Scientist: The target is a DUF2505 domain-containing protein from Brevibacterium: MKEFSLTVDSPRTPAAVRSALLSPQSWEARGALSAEADAGGLTAVLPLRADQLPEAARRFAAGDASLRVRIDGDAEAAPAAPLNLMLTVPGAPVEVRVALTVRPGAEAEHSVLDAQAQVVSSVPLMGGMIESALEPFVRQHLAEQLHEIAHLG

The starting design is a 64-residue minibinder: MTPRERLSARNLAALVLLAFDKRGISDPEIIVRAGRTALYAYASPEVAEEALRLIREELRRRSQ

Folding the sequences together gives this model.
């Protein structure tokens, strides 16, 4: 597996950020193809566009490729309670696991999102190469998504 | 083969090519040999062979 961490600052309170992360409306506003909340968290499906891929991989992207996001977290838990994210692409032997916390920032009514991420591929012999090749793109995409949800539109 | 299997073969081919591109390895014989071993260890023979077909097709395109 390939591990990395991210920090994202937000001008929103921890409660507001947590609510946005667990809100189908917030994901739909950011372009999700679908988003549904349940008792344990949220599932969203996002479009995965070919222009978000390295040139070498773009020829193989299906025109309607998607990213499935599962967030596990108790909607009634305290704002700082951890969230666990699982990102997958249907038909691809790769998953991204994220432990996410939303804590108070230095300024009043601000937050800091701390993400600890793992890129995991189950392809024998090549899993480590695949993980390393994907990590920069996963890091950039995750940073962009967290920033968009943590900020007002 | 099924649409799901076809998607899997496309994704696997892309990941193999991406992995070798990131390592700076462009030799088609190395890519196909190592890719074949990994693909057969992961996927059904049908999916592995389709992924290899896509890889070979792309490597031929690059050689033009």
């Amino acid at each position: 597996m390939k591990e990395f961490s991210l920090t994202v600052d937000s001008p929103r309170t921890p409660a507001a950020v947590r609510s946005a992360l667990l809100s189908p409306q917030s994901w739909e506003a950011r372009g999700a193809l679908s988003a549904e909340a349940d008792a344990g968290g949220l599932t969203a499906v996002l479009p995965l566009r070919a222009d978000q891929l390295p040139e070498a991989a773009r020829r193989f992207a299906a025109g309607d490729a998607s990213l499935r996001v599962r967030i596990d977290g108790d909607a009634e838990a305290a704002p700082a309670a951890p969230l666990n994210l699982m990102l997958t692409v249907p038909g691809a032997p790769v998953e991204v696991r994220v432990a996410l916390t939303v804590r108070p920032g230095a300024e009043a009514e601000h937050s800091v999102l701390d993400a600890q991420a793992q890129v995991v591929s189950s392809v024998p012999l090549m899993g480590g190469m695949i993980e390393s090749a994907l990590e920069p793109f996963v890091r950039q995409h995750l940073a962009e998504q967290l920033h968009e949800i943590a900020h007002l539109g | 083969m099924t649409p799901r299997e076809r998607l899997s073969a496309r994704n696997l081919a892309a990941l193999v090519l991406l992995a070798f591109d990131k390592r700076g390895i462009s030799d088609p014989e190395i890519i196909v040999r190592a890719g074949r071993t990994a693909l057969y260890a992961y996927a059904s023979p049908e999916v592995a062979e389709e992924a290899l077909r896509l890889i070979r097709e792309e490597l031929r395109r690059r050689s033009q």

What does the site look like?

Colleague: It is largely hydrophobic. The binder's first helix lies across target Phe60, the loop around Pro93, and a helix bearing Ile130 and Leu134. Its second helix meets the target loop from Pro124 to Met126, and its third reaches target Arg59 and Phe60. All structures and outcomes here are computed predictions, with nothing measured in a lab.

Scientist: Binder Leu18 touches target Pro54, Ala133 and Leu134, and binder Ala41 touches target Pro124. What happens with glutamate in place of Leu18 and leucine in place of Ala41?

Colleague: The design ranks far lower, and no reliable binding pose emerges. Burying a charge in a hydrophobic patch is a likely cause, though the edits aren't separated.

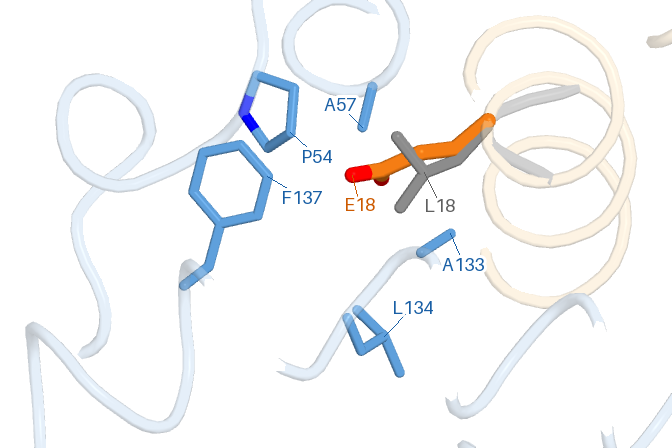
Glutamate (orange) in place of binder Leu18 (gray), overlaid on the parent's pose, with target residues including Pro54, Ala133 and Leu134 in blue. Throughout, dashed lines are the polar contacts of just the one model drawn; only those that persist from model to model count as bonds in the text.

Scientist: And just tyrosine in place of Ala41, on the second helix beside target Pro124?

Colleague: It comes out behind in the prediction. Tyrosine reaches target Leu125 as well as Pro124, so lost contact doesn't explain it.

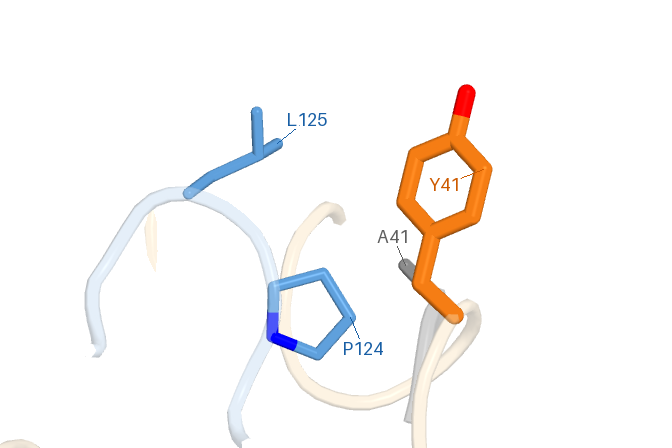
Tyrosine in place of binder Ala41, with target Pro124 and Leu125.

Scientist: On the first helix, binder Arg10 hydrogen-bonds to the backbone of target Phe60 and Ala61, while binder Lys22 touches target Ala133 and Phe137. What about leucine in place of Arg10 and arginine in place of Lys22?

Colleague: The ranking is about level, so the parent sequence stays. Leucine only grazes target Phe60, and arginine keeps target Ala133. Those hydrogen bonds may be dispensable, unless the edits offset each other.

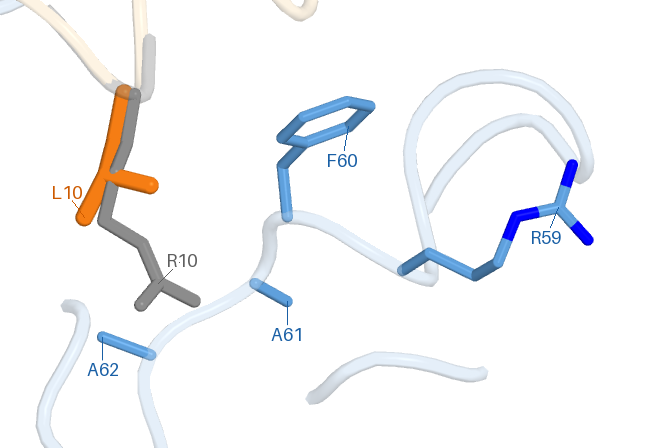
Leucine in place of binder Arg10, with target Phe60 and Ala61.

Scientist: What does proline in place of Leu12 do, where leucine rests on target Pro93?

Colleague: It is predicted to destabilize the complex greatly, and the binder can't be placed with confidence. Proline lacks a backbone amide hydrogen and probably disrupts the first helix.

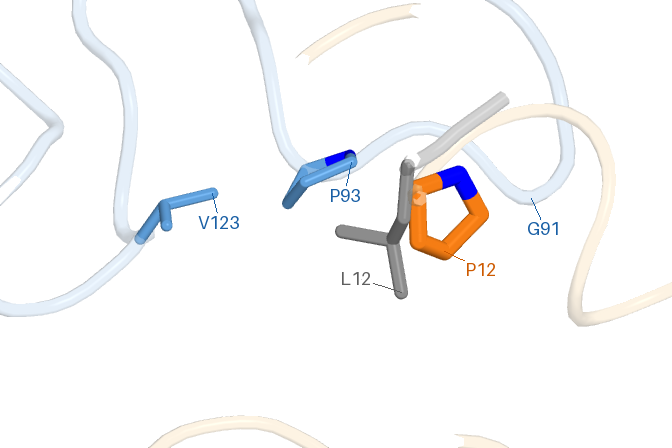
Proline in place of binder Leu12, with target Gly91, Pro93 and Val123.

Scientist: Binder Leu15 sits among target Pro93, Val94, Ile130 and Leu134, and binder Gly35 brushes target Met126. How about valine in place of Leu15 with leucine in place of Gly35?

Colleague: The modelled interface deteriorates sharply. The new leucine meets target Met126, but valine misses target Leu134, and binder Leu18 and Lys22 lose target Ala133. Valine may be too short, leucine may crowd the second helix, or both.

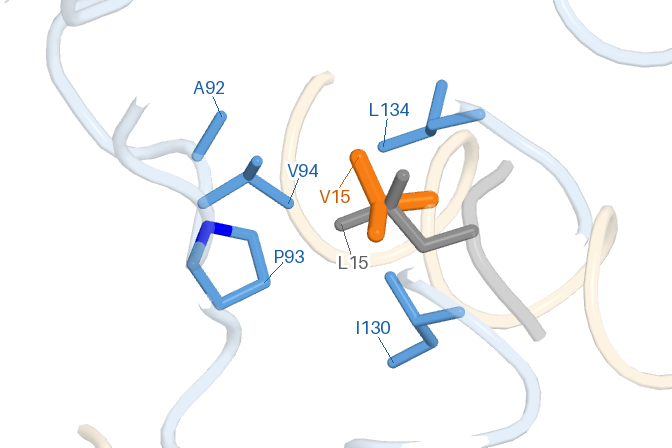
Valine in place of binder Leu15, with target Pro93, Val94, Ile130 and Leu134.

Scientist: Binder Ala38 lies against target Met126. What about valine in place of Ala38?

Colleague: That is expected to reduce affinity substantially. Valine adds target Leu125, while binder Thr37 loses it. The space seems too tight for a branched side chain.

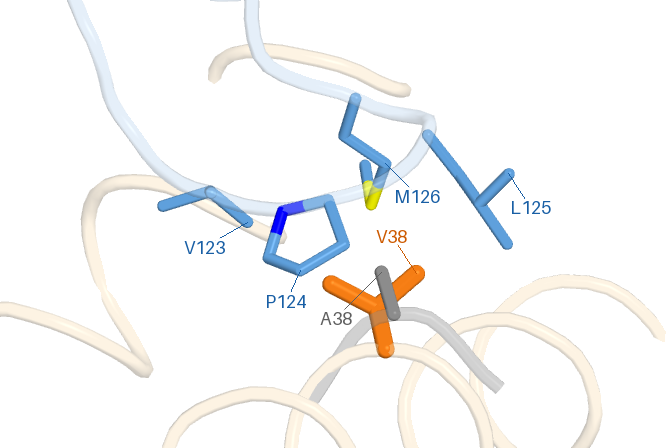
Valine in place of binder Ala38, with target Leu125 and Met126.

Scientist: Suppose we have valine in place of Ala34, which skims target Met126, and lysine in place of Ala41, next to target Pro124?

Colleague: This design ranks higher and becomes the parent sequence. Valine still only skims Met126, while lysine lies along target Pro124 and Leu125. Tyrosine reached both too, so reach alone is no explanation. Lysine's flexibility might help, but neither edit can take the credit alone.

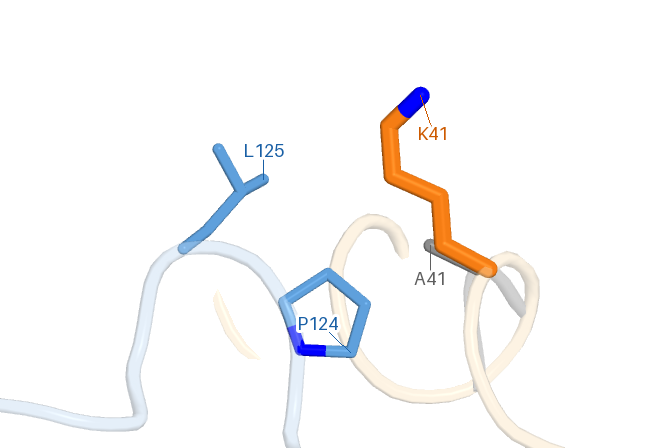
Lysine in place of binder Ala41, with target Pro124 and Leu125.

Scientist: On the second helix, Tyr42 contacts target Pro93, Ser122 and Pro124. How does leucine in place of Tyr42 fare?

Colleague: It falls far behind in the prediction. Leucine trades target Ser122 for Val123. Some contacts appear elsewhere, but binder Asn11 loses target Gly91 and binder Leu15 loses target Leu134. The ring may help seat the whole binder.

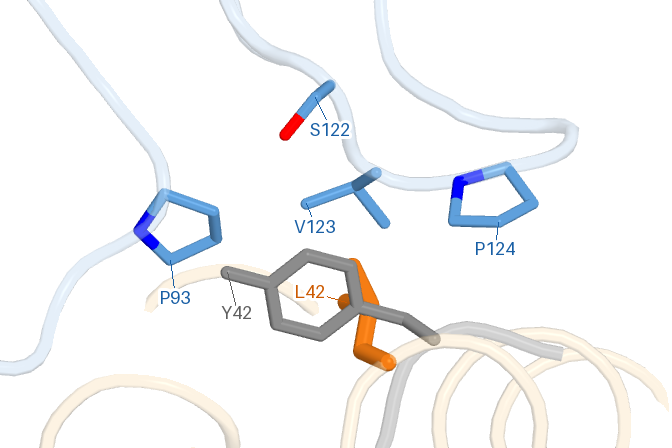
Leucine in place of binder Tyr42, with target Pro93 and Ser122 to Pro124.

Scientist: And phenylalanine in place of Tyr42, facing the same residues?

Colleague: It ranks lower, though less severely than leucine. The ring keeps tyrosine's partners and adds target Val123, yet binder Leu15 again loses target Leu134. Both ring and hydroxyl seem to matter, although the hydroxyl shows no hydrogen bond to the target.

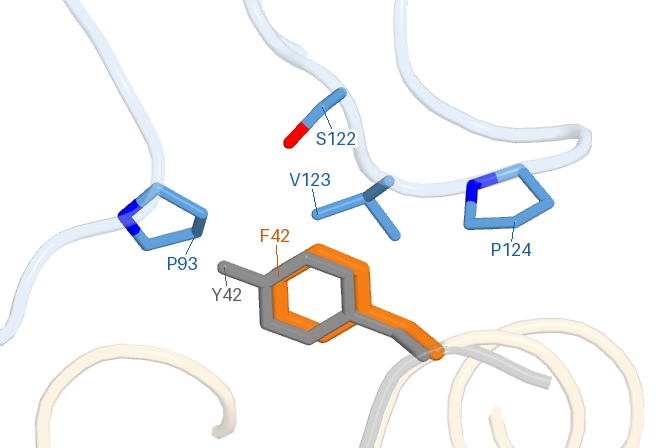
Phenylalanine in place of binder Tyr42, with target Pro93 and Ser122 to Pro124.

Scientist: What about valine in place of Leu12, against target Pro93, plus tryptophan in place of Lys41, along target Pro124 and Leu125?

Colleague: The pair is predicted to destabilize the complex. Valine keeps Pro93, but tryptophan touches only Pro124, and binder Tyr42 loses target Ser122. As with tyrosine, a large ring may fit position 41 poorly, though valine could contribute.

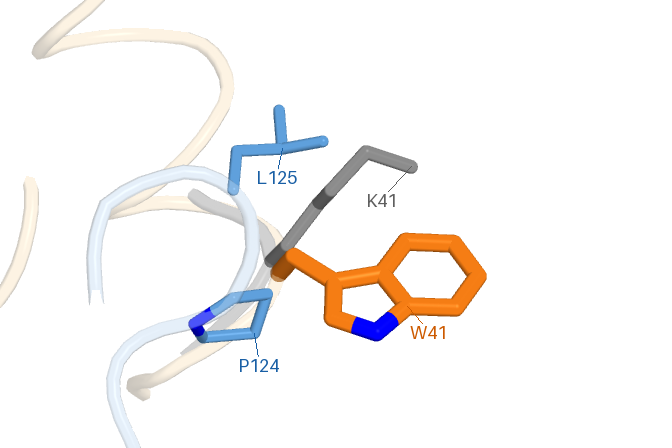
Tryptophan in place of binder Lys41, with target Pro124 and Leu125.

Scientist: And phenylalanine in place of Leu12 alone, at target Pro93?

Colleague: The modelled interface deteriorates. The Pro93 contact remains and binder Ser8 now touches target Gly91, but binder Asn11 loses its hydrogen bond to that glycine. The bulkier ring may shift the helix against the loop.

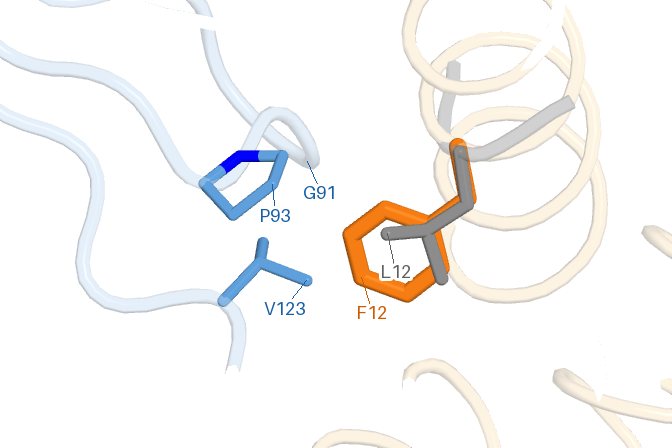
Phenylalanine in place of binder Leu12, with target Gly91, Pro93 and Val123.

Scientist: Binder Gly35 grazes target Met126, and binder Ala38 rests on it. What happens with tyrosine in place of Gly35 and tryptophan in place of Ala38?

Colleague: The design ranks far lower, with no dependable pose. Two large rings probably overfill the space around Met126, consistent with valine's result at position 38.

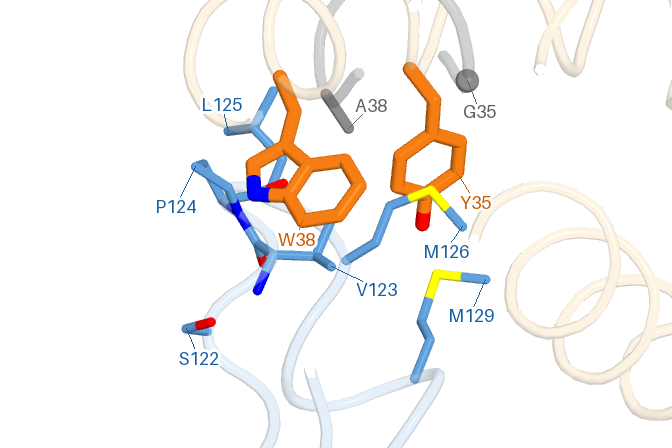
Tyrosine in place of binder Gly35 and tryptophan in place of Ala38, overlaid on the parent's pose, with target Leu125, Met126 and Met129.

Scientist: Binder Ala13 touches target Phe60. What does methionine in place of Ala13 do?

Colleague: It is expected to reduce affinity. Methionine still touches Phe60, but binder Ala14 no longer does, so the longer chain may displace its neighbour's contact.

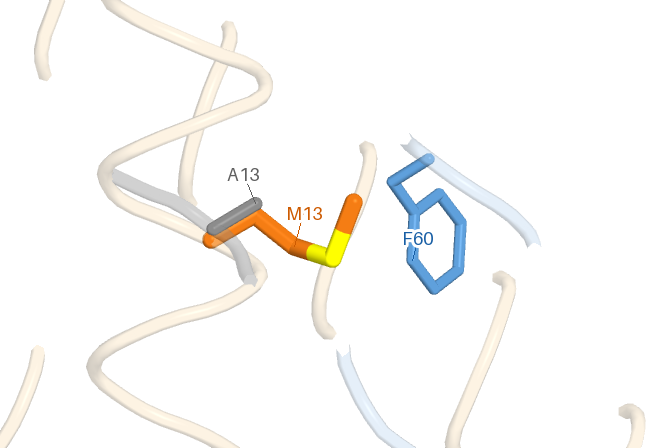
Methionine in place of binder Ala13, with target Phe60.

Scientist: How about histidine in place of Lys22, which in this parent sequence touches only target Ala133?

Colleague: It comes out ahead in the prediction and is carried forward. Histidine keeps Ala133, lies against target Ser132 and hydrogen-bonds to its backbone, which plausibly anchors this end of the first helix.

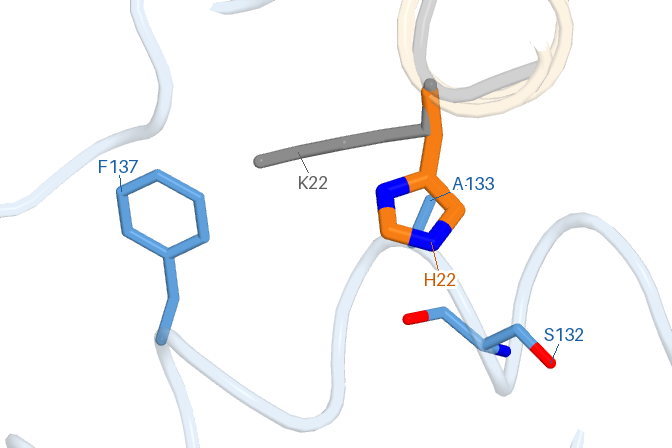
Histidine in place of binder Lys22, with target Ser132, Ala133 and Phe137.

Scientist: Now take lysine in place of that His22, with phenylalanine in place of Leu15, amid target Pro93, Val94, Ile130 and Leu134. What follows?

Colleague: Together they are predicted to destabilize the complex strongly. Lysine gives up target Ser132, and phenylalanine exchanges target Val94 for Ala92. Undoing the histidine probably explains part of the drop, and its size suggests that the ring also fits poorly.

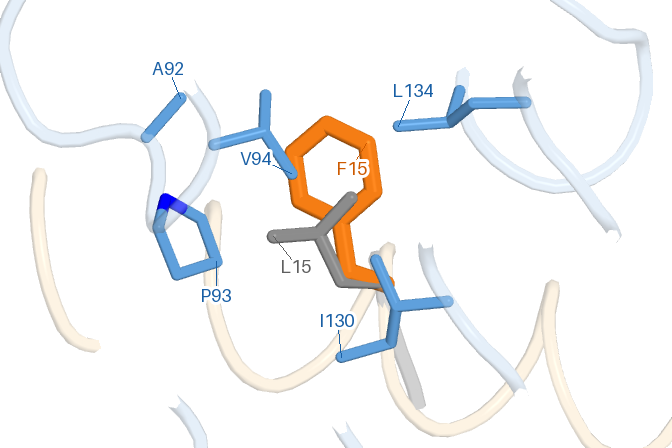
Phenylalanine in place of binder Leu15, with target Ala92 to Val94, Ile130 and Leu134.

Scientist: Binder Asn11 hydrogen-bonds to the backbone of target Pro90 and Gly91, and touches target Gly91 and Ala92. What about leucine in place of Asn11?

Colleague: The modelled interface improves, and the edit joins the parent sequence. Leucine forfeits those bonds but nestles against target Ala61, Gly91 and Ala92, while binder Arg10 gains a salt bridge to target Asp64. Nonpolar packing between the two loops, with the adjustments nearby, apparently outweighs the loss.

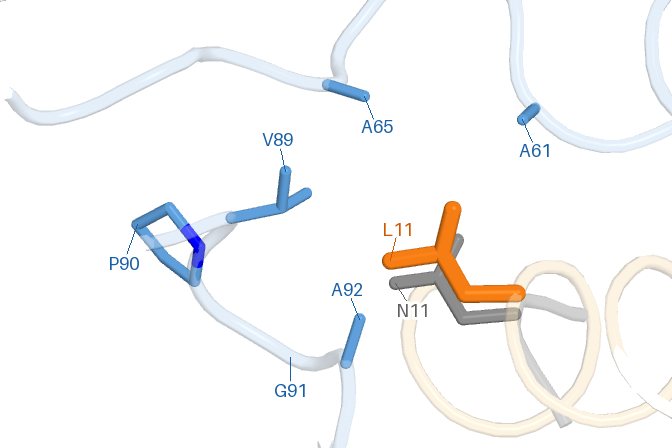
Leucine in place of binder Asn11, with target Ala61 and Pro90 to Ala92.

Scientist: On the third helix, Leu54 touches target Phe60. And tryptophan in place of Leu54?

Colleague: Predicted affinity is essentially unchanged, and leucine stays. Tryptophan also touches only Phe60, so the extra bulk seems to add little.

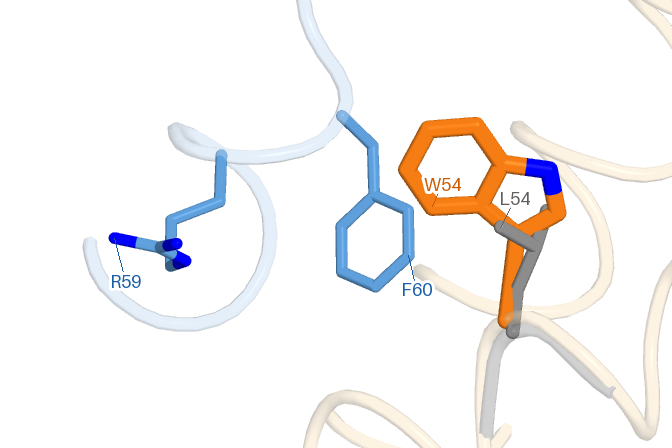
Tryptophan in place of binder Leu54, with target Arg59 and Phe60.

Scientist: Which design ranks highest overall?

Colleague: The one with leucine in place of Asn11, histidine in place of Lys22, valine in place of Ala34 and lysine in place of Ala41. It ranks far higher than the start, with a confidently predicted interface. Its sequence is: MTPRERLSARLLAALVLLAFDHRGISDPEIIVRVGRTALYKYASPEVAEEALRLIREELRRRSQ

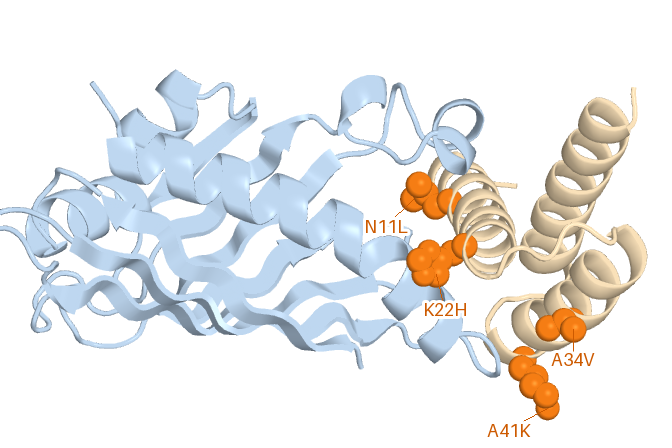
The final complex, with the target pale blue, the binder pale orange and the edited side chains as orange spheres.

Scientist: So what does this target want from a binder?

Colleague: The predictions favor an unbroken first helix with leucines at 11, 12, 15 and 18, covering the target's Pro93 loop and the patch around Leu134. Histidine at binder position 22 adds a backbone hydrogen bond, and alanine is preferred to methionine at 13, beside target Phe60. On the second helix they favor small residues at 38 and probably 35, tyrosine at 42, and valine at 34 paired with lysine at 41.

They disfavor proline or phenylalanine at binder position 12, extra bulk at 38, and trimming the tyrosine at 42. Less certainly, since those edits come in pairs, they also disfavor charge at 18, resizing the leucine at 15, and tryptophan at 41, where tyrosine alone ranks lower too. Throughout, a side chain's fit appears to matter more than how much of the target it touches.